The starting design was a 67-residue minibinder that rested two helices, and the loop joining them, against a [ribosomal protein bS18]-alanine N-acetyltransferase from Eubacteriales. All structures and binding outcomes described here were computed, and none was measured.

Target sequence: MPLIRPMCLEDLTEITYWEPILFGLSAWSREDYEQEMTENPFSHYFIAEVDGRIAGYLGVYLAYEHAEILTLATIPDYQRQGIARSLLHHAFDLARQAGCQVMSLEVRQSNQRAIALYQSEGFARVAVRKNYYADHEHADLMIKEMRENG

Starting binder sequence: MSKKYDKKELEKELKELEKIAKYYRENQMDFILNKDPNEKEMKDYREPMWKTVARIIKIEEILEELK

The two are predicted to dock like this:
Amino acid sequence: MPLIRPMCLEDLTEITYWEPILFGLSAWSREDYEQEMTENPFSHYFIAEVDGRIAGYLGVYLAYEHAEILTLATIPDYQRQGIARSLLHHAFDLARQAGCQVMSLEVRQSNQRAIALYQSEGFARVAVRKNYYADHEHADLMIKEMRENG
Amino acid sequence: MSKKYDKKELEKELKELEKIAKYYRENQMDFILNKDPNEKEMKDYREPMWKTVARIIKIEEILEELK
Repeated sequence: MPLIRPMCLEDLTEITYWEPILFGLSAWSREDYEQEMTENPFSHYFIAEVDGRIAGYLGVYLAYEHAEILTLATIPDYQRQGIARSLLHHAFDLARQAGCQVMSLEVRQSNQRAIALYQSEGFARVAVRKNYYADHEHADLMIKEMRENG
Repeated sequence: MSKKYDKKELEKELKELEKIAKYYRENQMDFILNKDPNEKEMKDYREPMWKTVARIIKIEEILEELK
């Protein structure tokens, strides 16, 4: 079971090491994270720890009635251990506590593992965003209704 | 501290920012569902929205301290 805690600025050295490896052209810079973490009232960032090590991270956007997964990552050595699911459940709890009605995300169509995870957690594909990413890959827009258990 | 802030100007700014924030709140789902944004367009939509709200929060803090 990972420990989930708020991300802090000291985490960014490791996070920005993984960003280009995991996300390529979609990677965020240190400056992007710093601005989001210190200035954006809608965004919230979390670390999953295993044995004192960063195992994954989450960014969630909570704006009025709408929640969005901004980023969800598992460090390669920790994949297939339920880290992403634990982070995702944390995002669900936050969205419900904030009174959000829906949660959305975009996901690369090639990322079949992530799509399967999201579907198993109640997200449904509602649209295709053509050429969504800088490399022109399409995204699935996926939506989960949040008030079902509230 | 009171010399650094014009309460009437802050109240005027707050009213304008609240109109802008209302626009974003009412239109964000239409943008997400119906405007077909790419990754950059999503980031560019979010930034002025959260900056508007961040400024509202700051003005409200200042006005509360002026009471």

The binder's first helix lay along the target's strands and the turn at Y64 and E65. Binder R25 leaned on target Y64 and formed a salt bridge with E65, while binder Q28 hydrogen-bonded to the backbone of target A63. Binder Q28, M29 and I32 gathered around target H66, with M29 also reaching V102 and I32 reaching L141 and the backbone of the contact region through a backbone hydrogen bond to R129. In the binder's loop, P37 and N38 met target R129 and Y132, respectively.

On the second helix, binder E39 hydrogen-bonded to target S26, made a backbone-to-backbone hydrogen bond with Y132, and lay against Y132 and Y133. Binder M42 also touched Y132, and binder K43 paired with target D32. Binder R46 stretched across target Y61 and L70 and formed a salt bridge with E68. Further along, binder M49, W50, V53, A54 and I57 covered a patch centered on target P41 and F42.

Step 1 made the substitution E39->D near the start of the binder's second helix, and it ranked worse than the starting design. Aspartate kept the charge but was one methylene shorter, and it held none of the glutamate's contacts with target S26, Y132 and Y133. Binder N38 and M42 also left Y132, and a new salt bridge from binder K35 to target E106 did not make up the difference. This suggested that a negative charge was not enough without the reach to place it.

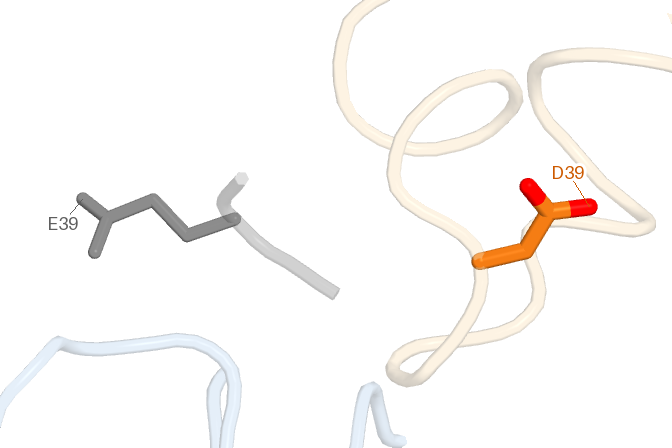
E39->D with the old binder laid onto the new pose, the old side chain in gray and the new one in orange; target residues, blue in these close-ups, are too distant to be drawn here. Here and below, any dashes link polar atoms that lie close in one sampled model; the description keeps to bonds found in a majority of the models.

Step 2, E39->V, was predicted to bind far worse. Valine only grazed target Y132 and had no polar group to offer S26. Binder N38 and M42 again came off Y132, and binder I32 lost target L141, so the damage spread well beyond the substituted position.

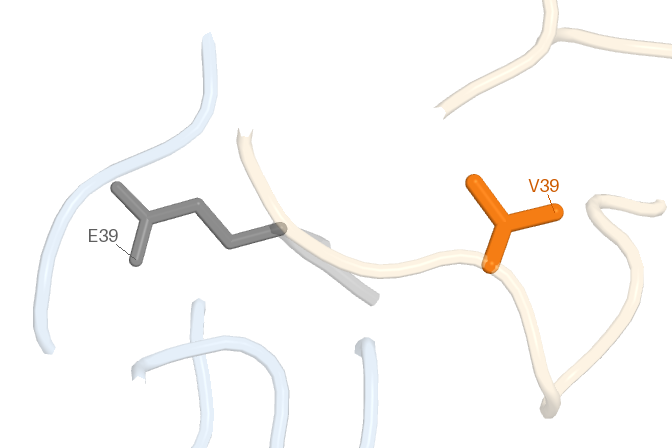
E39->V with the old binder superposed on the new pose and no target residue near enough to draw.

In step 3, A54->G on the second helix was expected to hurt. The alanine's methyl group had rested on target P41, which glycine hardly reached, and binder R46 lost its contact with target L70. Removing even this small nonpolar contact probably mattered, and glycine may also have made the helix less stable.

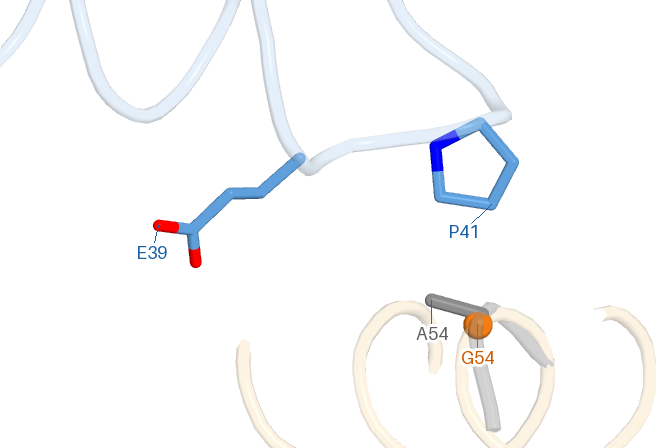
A54->G beside the target's E39 and P41.

With E39->A in step 4, the modelled interaction got weaker. Alanine made only glancing contact with target R129 and Y132, and the hydrogen bonds at this position disappeared. Binder E41 moved against target S26, but binder N38 lost Y132 and R46 lost L70. Alanine suits a helix well, so the missing glutamate interactions were a likelier cause than poor helix formation.

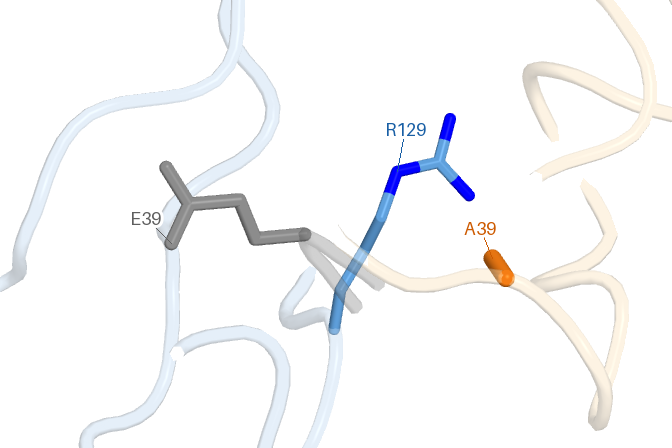
E39->A near target R129, with the old binder laid onto the new pose.

Step 5 tried R25->I on the first helix, which was predicted to weaken binding. Isoleucine still lay against target Y64 but could not form the salt bridge with E65. The surroundings also rearranged: binder Q28 traded its hydrogen bond to the target's A63 backbone for one to Y61, and binder P37 gained a backbone hydrogen bond to R129, while binder I32 and R46 lost target H66 and L70, respectively.

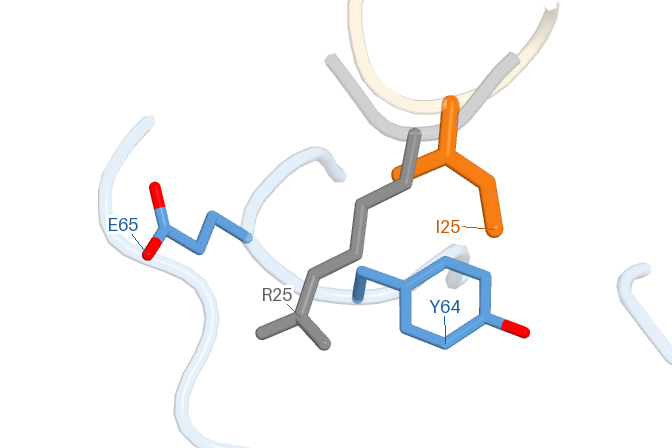
R25->I next to target Y64 and E65.

R25->N, in step 6, ranked worse than the incumbent, which was still the starting design. Asparagine likewise kept target Y64 and lost E65, and a new hydrogen bond from binder Q28 to target H66 did not compensate. Since a nonpolar and a neutral polar replacement both fell short, the useful feature was probably arginine's ability to carry a positive charge out to E65.

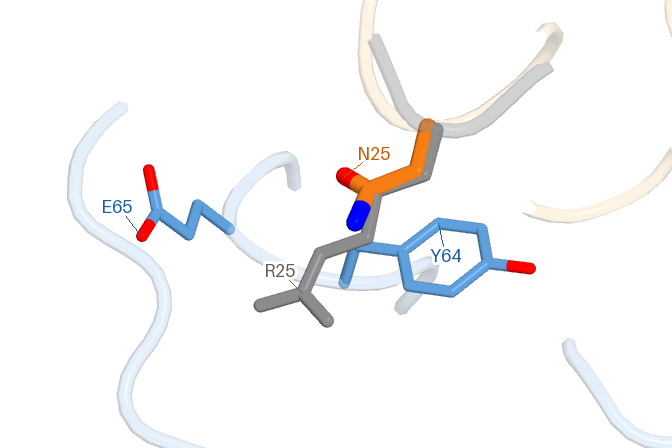
R25->N with target Y64 and E65.

Step 7 introduced R46->Y in the middle of the second helix and was predicted to bind worse. Tyrosine stayed against target Y61, and it both touched and hydrogen-bonded to E68, but it no longer reached L70. A neutral hydroxyl appeared to be only a partial stand-in for a charged guanidinium group opposite this carboxylate.

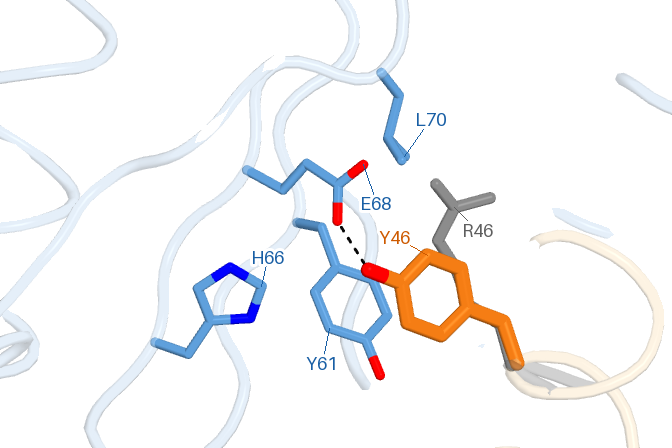
R46->Y among target Y61, H66, E68 and L70.

The substitution in step 8, E39->S, was expected to hurt badly. Serine made no lasting contact with the target, presumably because its hydroxyl sat too close to the binder's backbone to do the glutamate's job. Binder M29, I32 and N38 also lost target H66, L141 and Y132, respectively. The contacts did not make clear why serine and valine cost more than alanine and aspartate.

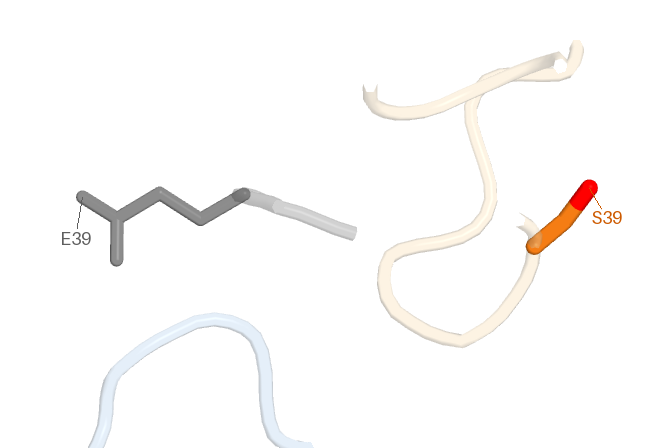
E39->S with the old binder overlaid on the new pose; no target residue is close enough to appear.

Step 9 made Q28->R on the first helix, and it was predicted to strengthen binding. Glutamine had touched target H66 and hydrogen-bonded to the A63 backbone. Arginine gave up that bond but extended along target Y61, H66 and E68, hydrogen-bonded to both the side chain and the backbone of H66, and formed a salt bridge with E68. A long, positively charged hydrogen-bond donor seemed well matched to aromatic rings beside an acid. R28 was carried forward in the new incumbent.

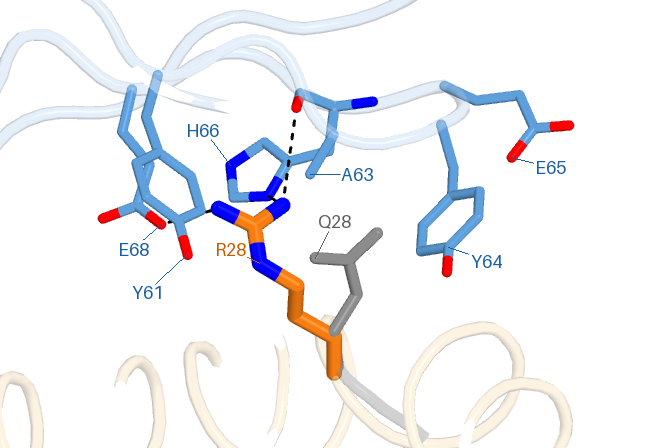
Q28->R with target Y61, A63, Y64, E65, H66 and E68.

In step 10, R28->A ranked worse than that incumbent. Alanine had no stable contact with the target, so the interactions this position had made with Y61, H66 and E68 were all gone. No other contacts were gained or lost, which supported the inference that the arginine side chain itself supplied the benefit.

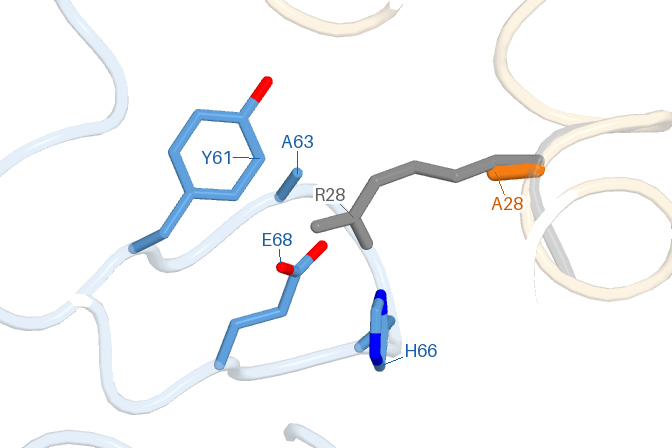
R28->A opposite target Y61, A63, H66 and E68.

Step 11, M49->E on the second helix, was expected to help. In the incumbent, the methionine lay against target F42 and Y61. Glutamate kept both contacts and added a hydrogen bond to Y61. Binder R46 also gained a backbone hydrogen bond to Y61, although binder R28 lost its bond to the H66 backbone. Glutamate's methylenes could apparently still cover the rings while its carboxylate engaged the tyrosine hydroxyl. This design, carrying R28 and E49, became the incumbent.

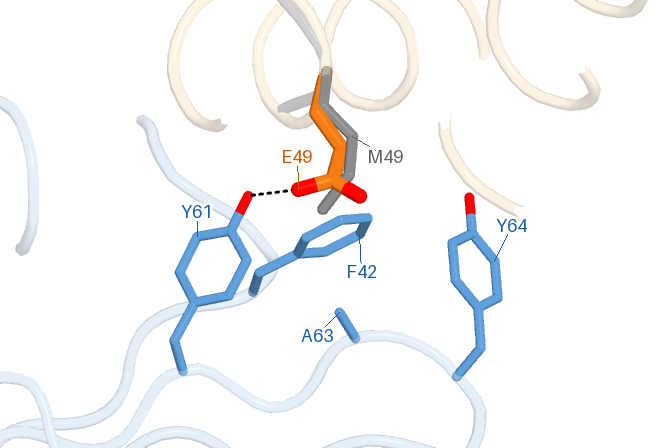
M49->E beside target F42, Y61, A63 and Y64.

With R46->I in step 12, the modelled interaction got much weaker. Isoleucine still touched target Y61 but lost the backbone hydrogen bond to it, the contact with L70 and the salt bridge with E68. Binder E49 came away from Y61 as well, and binder P37 lost its backbone hydrogen bond to target R129, while binder M29 picked up target V102. The short, branched side chain offered E68 no partner and seemed to unsettle the arrangement around Y61.

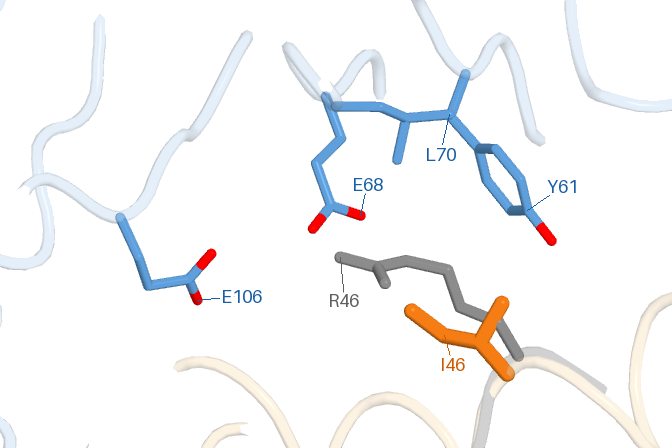
R46->I with target Y61, E68, L70 and E106.

Step 13 tested K43->R on the second helix and ranked about level with the incumbent. The lysine's salt bridge with target D32, seen in the starting design, was absent from the incumbent, where it had no consistent partner. Arginine merely brushed target W28. Exchanging one flexible, positive side chain for another changed little, and the lysine stayed.

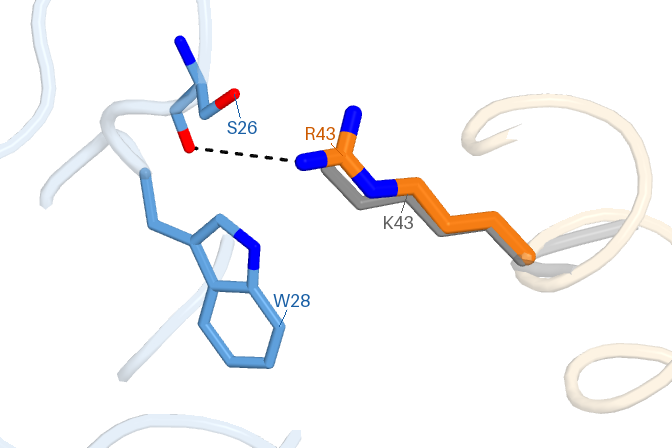
K43->R near target S26 and W28.

V53->I, in step 14, was predicted to leave binding essentially unchanged. Isoleucine sat against target P41 and F42 just as valine had. There appeared to be room for the extra carbon, but it found no new partner, and the incumbent kept its valine.

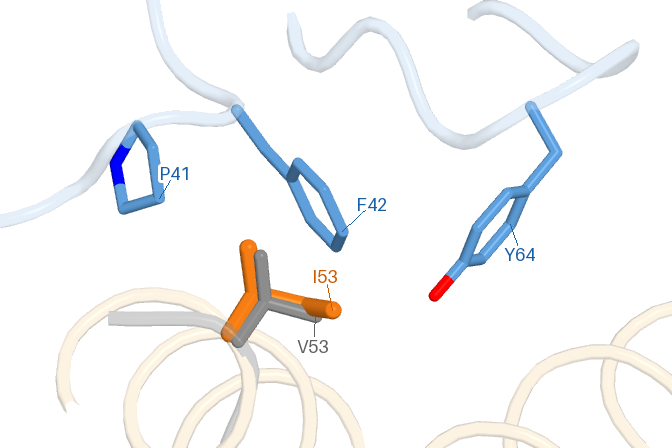
V53->I alongside target P41, F42 and Y64.

In step 15, K43->F was predicted to bind far worse. Neither lysine nor phenylalanine held a stable target contact, so contacts at this position did not explain the result. Elsewhere, binder R28 lost target Y61 and A63, and binder P37 lost its backbone hydrogen bond to R129, while binder Y45 gained a hydrogen bond to target E68. The ring, or the loss of positive charge, may have shifted how the binder sat.

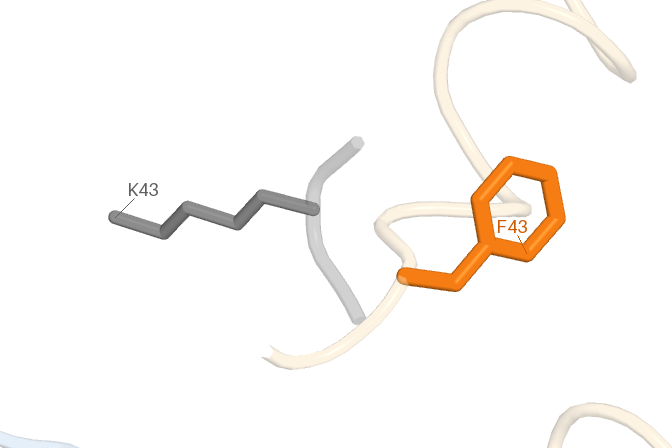
K43->F with the old binder laid onto the new pose and no target residue within drawing range.

Step 16 made E39->W, which was predicted to weaken binding sharply. Despite its size, tryptophan found no lasting contact to replace those with target S26, Y132 and Y133. Binder R28 also lost target A63 and its salt bridge with E68, and binder P37 lost its hydrogen bond to R129. Aromatic bulk was evidently no substitute for glutamate, even near the target's tyrosines.

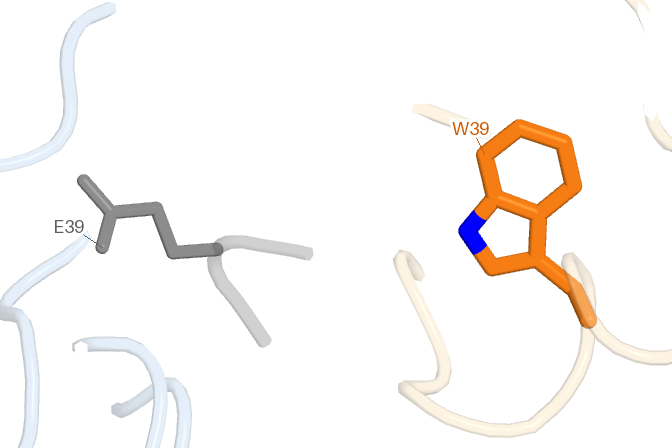
E39->W with the old binder superposed on the new pose; no target residue lies close enough to be shown.

R46->F, in step 17, ranked far worse than the incumbent. Phenylalanine scarcely reached target Y61 and kept nothing with L70 or E68. Binder R28 lost its close fit against Y61 and H66 and its own salt bridge, leaving E68 paired with neither binder position. Tyrosine, which could hydrogen-bond to E68, had cost less than phenylalanine or isoleucine. That fitted a need for a polar partner here, although tyrosine had been tried on an earlier incumbent.

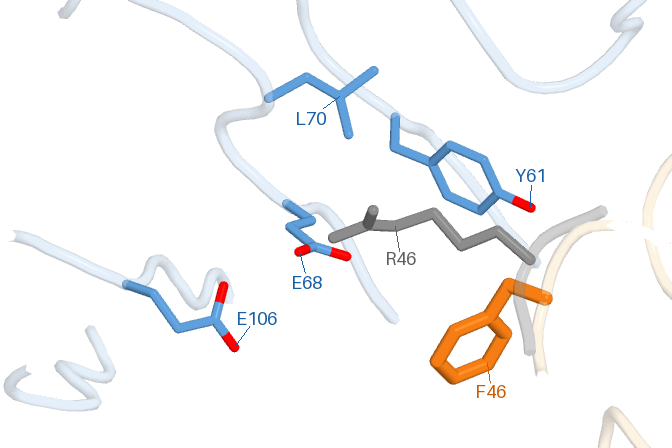
R46->F among target Y61, E68, L70 and E106.

With E39->M in step 18, the modelled interaction got far weaker. Methionine roughly matched glutamate in length but made only faint contact with target Y132 and no hydrogen bond to S26. Binder E41, M42 and Y45 found new partners in target Y132, W28 and E68, respectively, while binder R28 lost Y61 and A63, and P37 lost its hydrogen bond to R129. Taken with aspartate, this suggested that the position needed length and a carboxylate together.

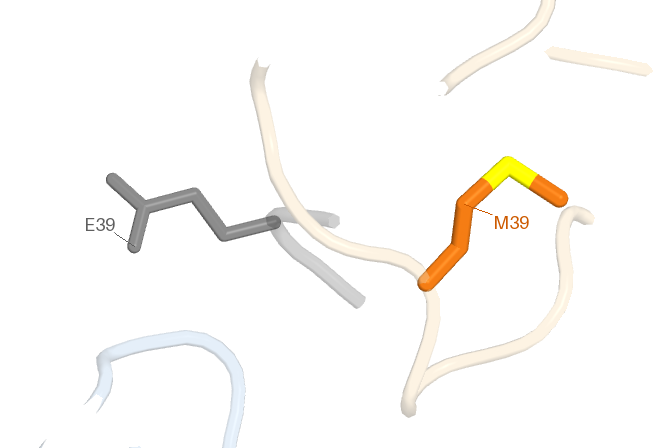
E39->M with the old binder overlaid on the new pose and no target residue near enough to include.

Step 19, P37->K in the binder's loop, was expected to hurt considerably. Proline had nestled against target R129 and made a backbone hydrogen bond to it, whereas lysine only skimmed R129 and Y132. Binder R28 also lost its contact with target Y61, its hydrogen bond to H66 and its salt bridge with E68. Proline's rigidity probably held the loop in shape, and a positive charge beside R129 may have added repulsion.

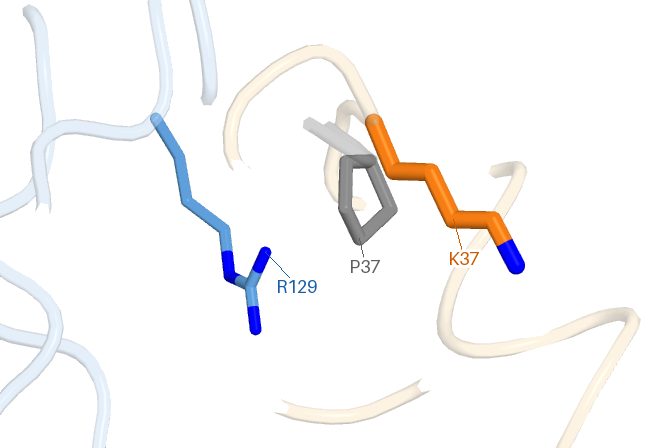
P37->K next to target R129.

The best design overall was the incumbent from step 11, which carried Q28->R and M49->E and was predicted to bind far better than the starting design, with a confidently modelled interface.

Final binder sequence: MSKKYDKKELEKELKELEKIAKYYRENRMDFILNKDPNEKEMKDYREPEWKTVARIIKIEEILEELK

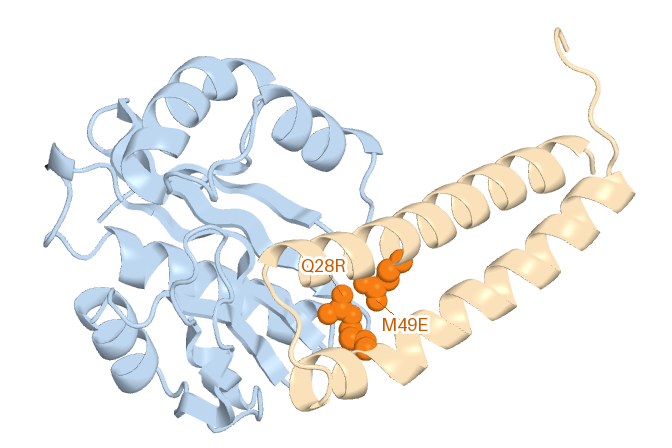
The whole final complex, with the target in pale blue, the binder in pale orange and the side chains changed from the start, R28 and E49, as orange spheres.

For this target, the predictions favored long, charged side chains that could lie along its aromatic residues and end in a polar interaction. Arginines at binder positions 28 and 46 shared target Y61 and E68, and arginine at 25 served Y64 and E65 in the same way. Glutamate at 49 covered target F42 and Y61 while hydrogen-bonding to the tyrosine. Glutamate at 39, engaging target S26, Y132 and Y133, ranked above every replacement tried, and proline at 37 suited R129. Around target P41 and F42, the models favored keeping nonpolar cover, with valine or isoleucine at 53 and alanine over glycine at 54. Binder W50, I57, M29, I32, N38 and M42 also contributed contacts but were never varied.

The predictions argued against neutral replacements for the three arginines, especially wholly nonpolar ones at 46, and against shortening or neutralizing binder E39. They also disfavored lysine in place of the loop proline, and phenylalanine at 43, where lysine and arginine ranked alike despite making little direct contact.